Designing an antibody Fv against a DUF721 domain

The target is a DUF721 domain-containing protein from Sphaerotilaceae: MPAPTPIADALRGHNALNRLGQGLQDARRRFEAIAPALPAALAAQLQPGQVDDDGWTLMAANSAVAAKLRQLLPRLEERLHKADLHPARIRVRLLQR

The starting binder is an antibody Fv, with a heavy and a light variable domain: VH: DVQLQESGPGLVKPSQSLSLTCTVTGYSITNINNFNWIRQFPGNKLEWMGYINQIGVTRYNPSLKSRISITRDTSKNQFFLQLNSVTTEDTATYYCAIDPENTFYWGQGTLVTVSA VL: DIVLTQSPTIMSVSPGEKVTLTCSASSSVNSDYLYWYQQKPGSSPKVWIYSASKLASGVPARFSGSGSGTSYSLTISSMEAEDAASYFCLQQYQIPLTFGGGTKLELK

Computed backbone of the complex, before any changes:
Amino acid sequence: MPAPTPIADALRGHNALNRLGQGLQDARRRFEAIAPALPAALAAQLQPGQVDDDGWTLMAANSAVAAKLRQLLPRLEERLHKADLHPARIRVRLLQR
Amino acid sequence: DVQLQESGPGLVKPSQSLSLTCTVTGYSITNINNFNWIRQFPGNKLEWMGYINQIGVTRYNPSLKSRISITRDTSKNQFFLQLNSVTTEDTATYYCAIDPENTFYWGQGTLVTVSA
Amino acid sequence: DIVLTQSPTIMSVSPGEKVTLTCSASSSVNSDYLYWYQQKPGSSPKVWIYSASKLASGVPARFSGSGSGTSYSLTISSMEAEDAASYFCLQQYQIPLTFGGGTKLELK
Repeated sequence: MPAPTPIADALRGHNALNRLGQGLQDARRRFEAIAPALPAALAAQLQPGQVDDDGWTLMAANSAVAAKLRQLLPRLEERLHKADLHPARIRVRLLQR
Repeated sequence: DVQLQESGPGLVKPSQSLSLTCTVTGYSITNINNFNWIRQFPGNKLEWMGYINQIGVTRYNPSLKSRISITRDTSKNQFFLQLNSVTTEDTATYYCAIDPENTFYWGQGTLVTVSA
Repeated sequence: DIVLTQSPTIMSVSPGEKVTLTCSASSSVNSDYLYWYQQKPGSSPKVWIYSASKLASGVPARFSGSGSGTSYSLTISSMEAEDAASYFCLQQYQIPLTFGGGTKLELK
């Protein structure tokens, strides 16, 4: 079994760190785009999650927050679309403690 | 228990910058919340200044325009206020505040006097 | 900006009397995001009522809150000495967050 070269290991580690940093920046950009359409207190109970090829995950602190968030999704997804942040789909999940 | 403590210089000269630290214990600033700065003027009027949230997103009171900056250091569990170009009208008691699970926690407040 | 106006600015009330404090908003606020704070001299503000009508932990049952849209109130069914404080409303609906000017409640 051939061992990976040190350069290949270094490149894989660098790519993983780069993807993590880009994921945080993506979440920040998306949250900033939707924040004006959220009541301020509601925004305080949301945890932005990762973006993948199918959309963006927003985690709600509890089921009541999730229900309020789901009512706003069309407006939030429109804001992402207008900000050229694709995919503009939002998935709502409950925050795991 | 969750506790917040403001710290920083109590006296600042006009045209300089006001810098304050909020040290949070019992709650991680990477956990879901908005981490706010609020000030109370002589005469008791309260003004929300802005917040930084758990992923570093900031929102500011437009009345403070580009004078305000809120930043954080997650390794120290601290968040910071910087207010530039202060005048005597910035004399106030400055509070940091968070709202985990509808239980609001405010620091004790720190008086900052802006005087020549 | 949503301007919150509280009246009266100062109110003196005898023990046992009913107290009603008002908070008027310049534009509609969703009541879920309307709060009341109590502040005693030398202390930081403490949340007293949230979502317009829900009492914060430890708040005596003699307190209640009501209202919607642009008109909100805080009521004390029977004034007690410990209730003497300043009361502020706050909206967390629209940025910037705004407080009312406060009502100082004094014991007569």

The site is largely helical. It runs from target R28, F31 and E32 through a loop at P39 to the alanine-rich stretch A40 to Q45, then into a strand at L46 to P48, with K68 and L95 at its edges. Residues are numbered sequentially along each chain, without an antibody numbering scheme.

All structures here are computed, and the effect of each replacement is inferred from those predictions rather than measured. Each step is compared with the template, the best design so far.

1. What does heavy I55V/G56S do? In CDR-H2, I55 packs against target L24, R28 and P48, and its backbone hydrogen-bonds to R28. G56 only grazes R28. Result: the variant is predicted to bind far more weakly, and the model cannot place it reliably. Valine may leave a gap, or serine may strain a turn that needs glycine.

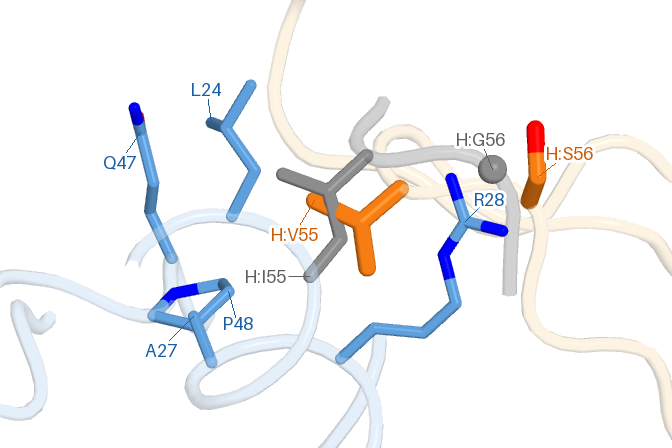
Heavy I55V/G56S near target L24, R28 and P48, with old side chains in gray, new ones in orange and target residues in blue. Here and below, any dashes link polar atoms that lie close in one sampled model; only those that persist from model to model count as bonds in the text.

2. How does heavy N33P/I55R fare? N33, in CDR-H1, brushes target A44, while I55 lies between target L24, R28 and P48. Result: predicted binding is much weaker, with no dependable arrangement of the complex. Arginine would bring a positive charge close to target R28, and proline could distort CDR-H1. Either might be responsible.

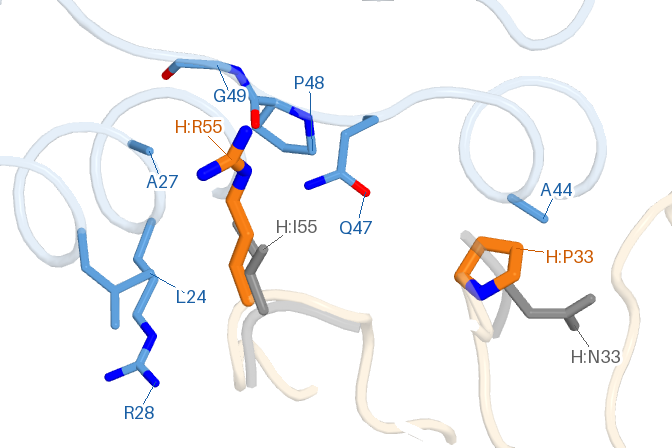
Heavy N33P/I55R overlaid on the template's pose, near target R28, A44 and P48.

3. What happens with heavy E101G? This CDR-H3 glutamate forms a salt bridge with target R97. Result: the variant is predicted to bind more tightly and becomes the template. The salt bridge is gone and glycine hardly reaches target Q45, so contacts do not explain the gain. Perhaps an exposed ion pair is worth little here, and glycine lets the loop settle more comfortably.

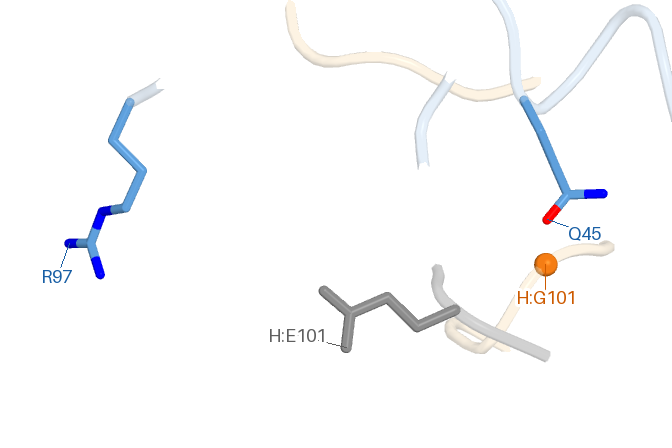
Heavy E101G with target Q45 and R97.

4. What about heavy G56L with light Y33R? Heavy G56 skims target R28, and light Y33, in CDR-L1, rests on target P39, A41 and L42. Result: this pair is predicted to bind far more weakly, leaving the binding mode uncertain. Arginine is probably a poor substitute for an aromatic ring on this nonpolar patch, though leucine could also crowd the CDR-H2 turn.

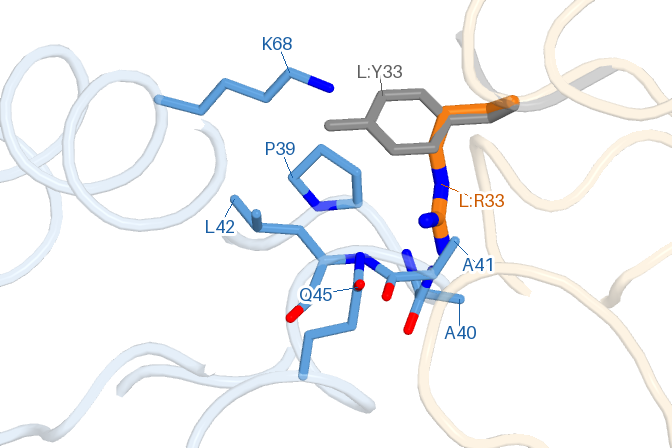
Light Y33R overlaid on the template's pose, near target P39, A41, L42 and K68.

5. How does CDR-L3 respond to light Q92D/Q94E? Q92 makes backbone-to-backbone hydrogen bonds with target A40 and A41 and packs against A41. Q94 has no consistent contact. Result: predicted binding falls sharply, and no reliable complex emerges. The target's alanines offer nothing to offset the added negative charge, which may be the problem.

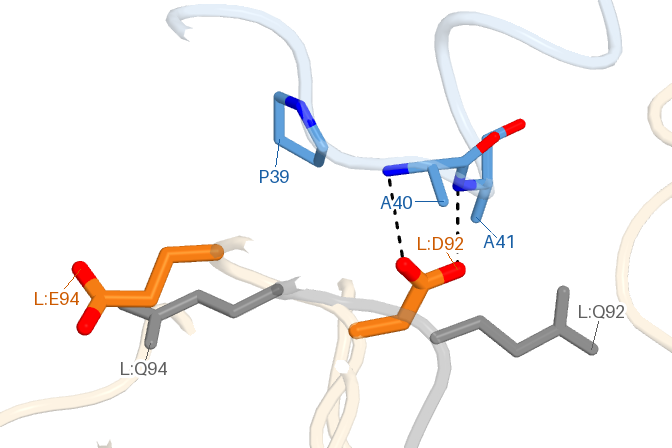
Light Q92D/Q94E beside target P39, A40 and A41.

6. What follows from heavy I55M/V57I? I55 contacts target R28 and P48, while V57 leans on target R28 and E32. Result: the variant is predicted to bind much more weakly and cannot be positioned with confidence. Both replacements are hydrophobic, which suggests that shape matters in this part of CDR-H2, though their effects cannot be separated.

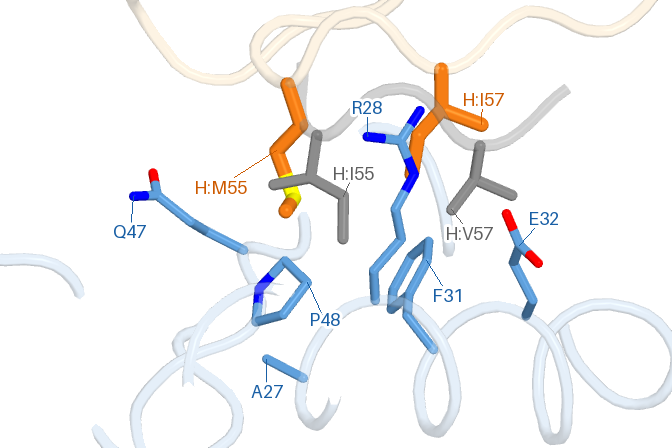
Heavy I55M/V57I near target R28, F31, E32 and P48.

7. What is the effect of heavy I32F with light I95L? Heavy I32, in CDR-H1, nestles among target Q45, L46, Q47 and L95. Light I95, in CDR-L3, packs against target A40. Result: the model predicts far weaker binding and finds no convincing fit. The phenylalanine ring may be too large for the space, but the light-chain replacement could contribute too.

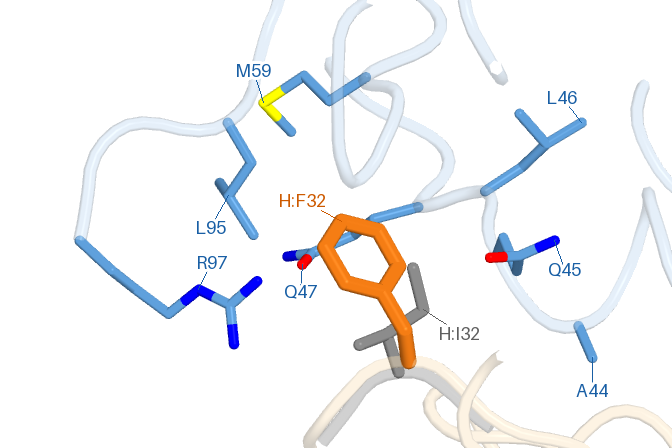
Heavy I32F among target Q45, L46, Q47 and L95.

8. How does light N30D/L97N compare? N30, in CDR-L1, has no lasting contact with the target, and L97, in CDR-L3, just reaches target A40. Result: the pair is predicted to bind more tightly and is carried forward as the template. Light D30 forms a salt bridge with target K68, already the partner of light D32, while light N97 still only grazes A40. Heavy N34 gains a hydrogen bond to the A40 backbone, light Y93 loses its own, and heavy V57 slips off target R28. The new charge pairing is a plausible cause, but neither replacement is tested alone.

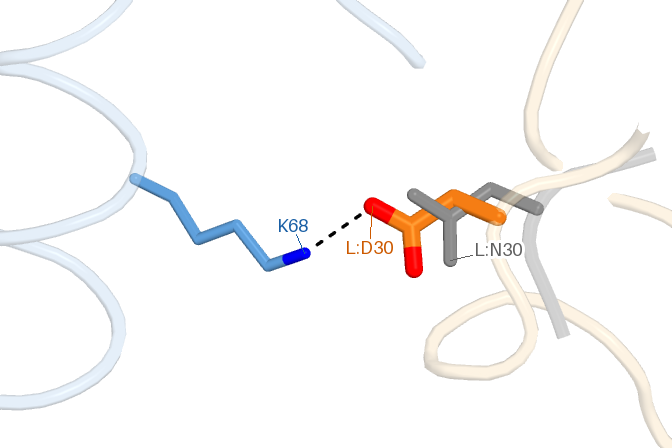
Light N30D with target K68.

9. What comes of heavy I55W with light Y35V? Heavy I55 now packs against target R28, F31 and P48, and light Y35 lightly touches target A41. Result: binding is predicted to be far weaker, with the complex poorly defined. Tryptophan may overfill the space beside target R28, while removing the tyrosine could disturb the support beneath the light-chain loops.

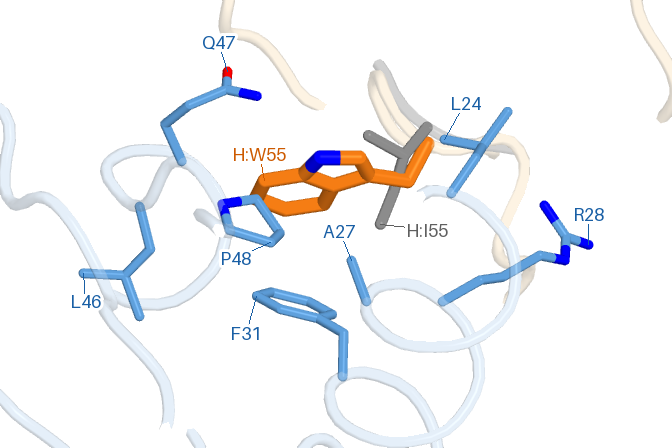
Heavy I55W overlaid on the template's pose, near target R28, F31 and P48.

10. What does heavy I32L do on its own? The isoleucine touches target Q45, L46, Q47 and L95. Result: the variant is predicted to bind more weakly. Leucine keeps Q45 to Q47 and picks up target A44, but loses target L95. Since the two side chains are the same size, isoleucine's branching close to the backbone probably suits this spot better.

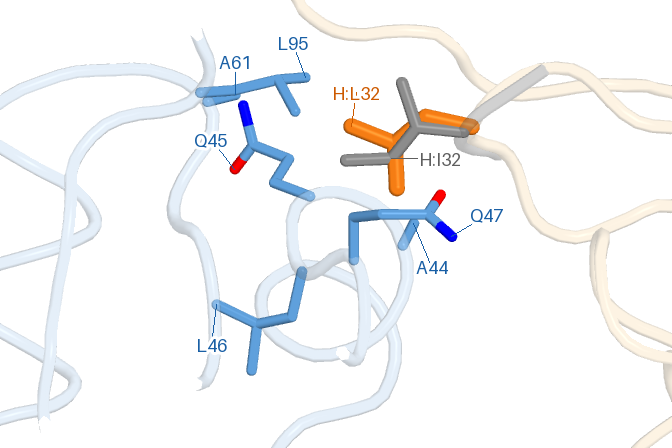
Heavy I32L with target A44, Q45, L46, Q47 and L95.

11. What about light D32P? This CDR-L1 aspartate packs against target K68 and forms a salt bridge with it. Result: predicted binding drops steeply, and the Fv has no well-defined position on the target. Proline removes the charge and constrains the backbone, so the cause could be the lost pairing, a reshaped loop or both.

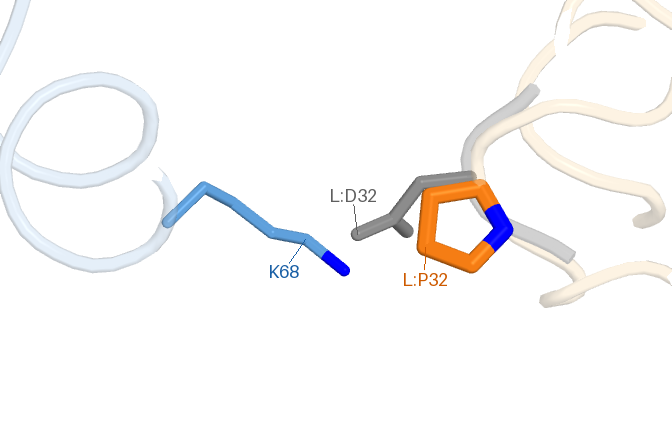
Light D32P overlaid on the template's pose, beside target K68.

12. How does heavy I55F fare? I55 sits against target R28, F31 and P48, with its backbone hydrogen-bonded to R28. Result: this single replacement is predicted to bind far more weakly, without a trustworthy pose. That ties the loss to position 55 itself. Together with the earlier variants, it suggests that the site needs isoleucine's particular shape as well as its hydrophobicity.

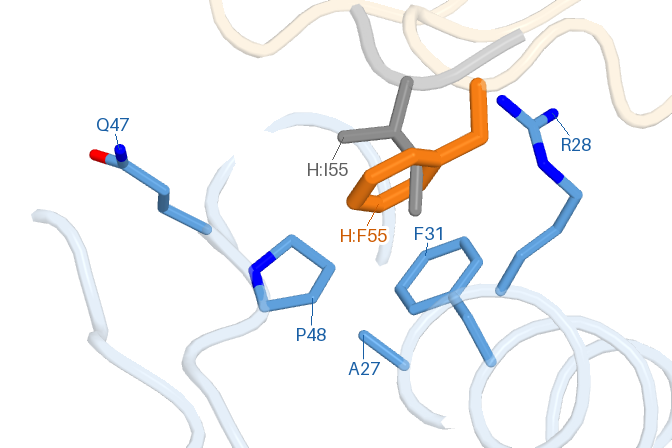
Heavy I55F near target R28, F31 and P48.

13. What happens with heavy I55D and light Q92E? Heavy I55 packs against target R28, F31 and P48, and light Q92 meets target A40 and A41. Result: the prediction is for much weaker binding, with no settled orientation. Aspartate could in principle pair with R28, but it likely sacrifices the nonpolar fit. Glutamate beside the alanines may add its own penalty.

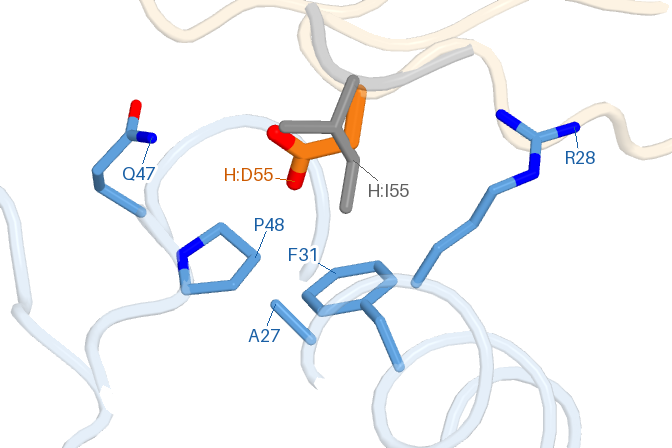
Heavy I55D overlaid on the template's pose, near target R28, F31 and P48.

14. What is the effect of light I95V/N97I? I95 packs against target A40, which N97 only brushes. Result: the pair is predicted to bind more weakly. The roles swap, with light I97 packing against A40 and V95 scarcely reaching it. Heavy V57 regains target R28, and heavy I55 loses target F31. Packing from position 97 may not make up for the shorter side chain at 95, or asparagine may simply suit 97 better.

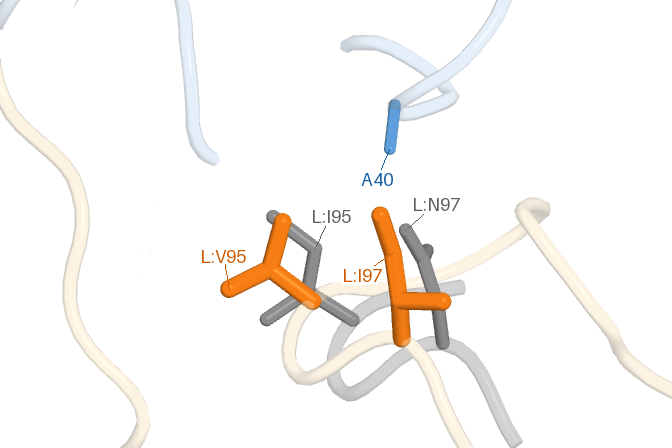
Light I95V/N97I around target A40.

15. How does light Q92H compare? The glutamine packs against target A41, and its backbone hydrogen-bonds to the backbone of A40 and A41. Result: the variant is predicted to bind far more weakly. Histidine keeps these interactions, and the only contact lost is between heavy I55 and target F31. The contacts do not account for so large a drop.

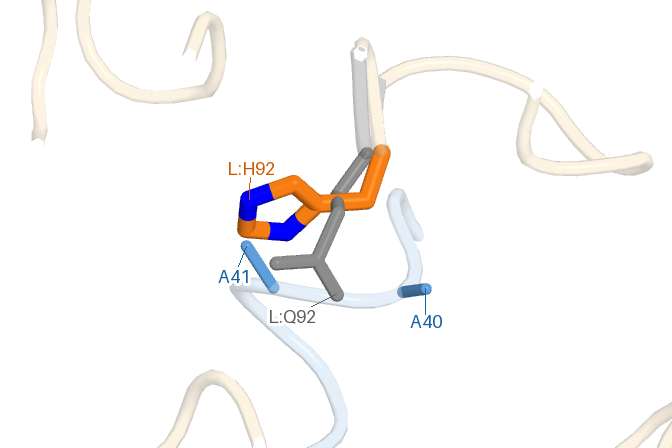
Light Q92H with target A40 and A41.

16. What does heavy N34L/R59L do? N34, in CDR-H1, hydrogen-bonds to the backbone of target A40 and packs against A44. R59, in CDR-H2, packs against target A35 and hydrogen-bonds to its backbone. Result: this pair is predicted to bind more tightly and becomes the template. Heavy L34 covers target A40, A43 and A44, and heavy L59 lies on target A35 and P36. Heavy V57 returns to target R28, while heavy I55 loses F31 and light I95 loses A40. Nonpolar packing on this alanine-rich surface seems to outweigh the lost hydrogen bonds, though neither leucine can be credited alone.

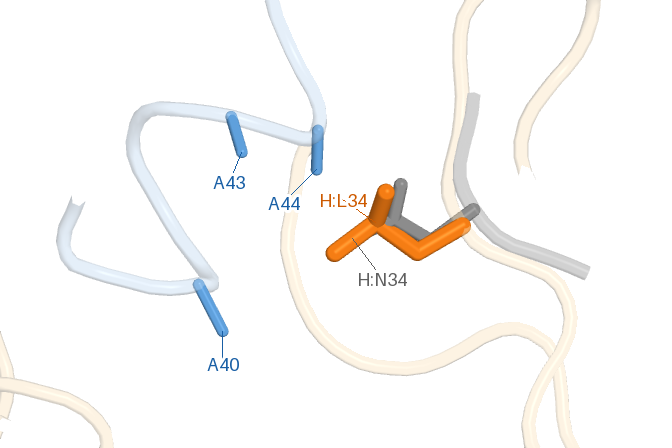
Heavy N34L against target A40, A43 and A44.

The best design carries heavy N34L/R59L/E101G and light N30D/L97N. It is predicted to bind far more tightly than the starting Fv, with a confidently modelled interface.

Its sequence is: VH: DVQLQESGPGLVKPSQSLSLTCTVTGYSITNINLFNWIRQFPGNKLEWMGYINQIGVTLYNPSLKSRISITRDTSKNQFFLQLNSVTTEDTATYYCAIDPGNTFYWGQGTLVTVSA VL: DIVLTQSPTIMSVSPGEKVTLTCSASSSVDSDYLYWYQQKPGSSPKVWIYSASKLASGVPARFSGSGSGTSYSLTISSMEAEDAASYFCLQQYQIPNTFGGGTKLELK

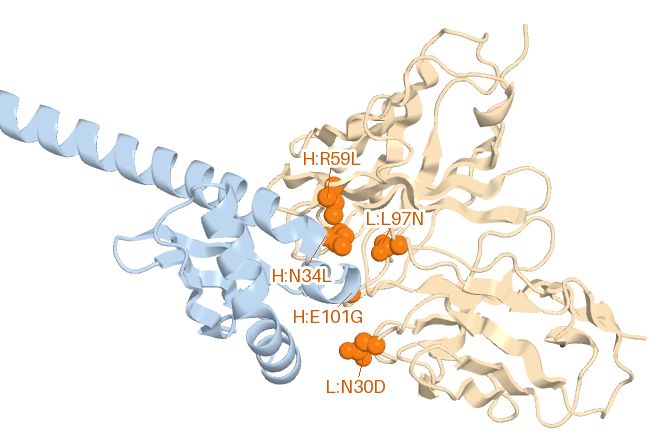
The final complex, with the target in pale blue, the binder in pale orange and side chains that differ from the start as orange spheres.

For this target, the predictions favor closely fitted aliphatic side chains on the heavy chain: isoleucine at 32 against target Q45 to Q47 and L95, and isoleucine at 55 against target R28 and P48, with V57 alongside. Leucines at heavy 34 and 59, introduced together, suit the target's alanines and P36, and glycine is preferred to glutamate at heavy 101. Heavy Q54, never varied, supplies hydrogen bonds to target L46 and Q47.

On the light chain, the predictions favor aspartates at 30 and 32 facing target K68, tyrosines at 33 and 93 over target P39, and glutamine at 92 beside target A40. They argue against reshaping either heavy-chain isoleucine, putting proline at light 32 or replacing light Q92. More tentatively, since those replacements come in pairs, they also discourage altering heavy G56 or adding charge against the nonpolar patch from target P39 to L42.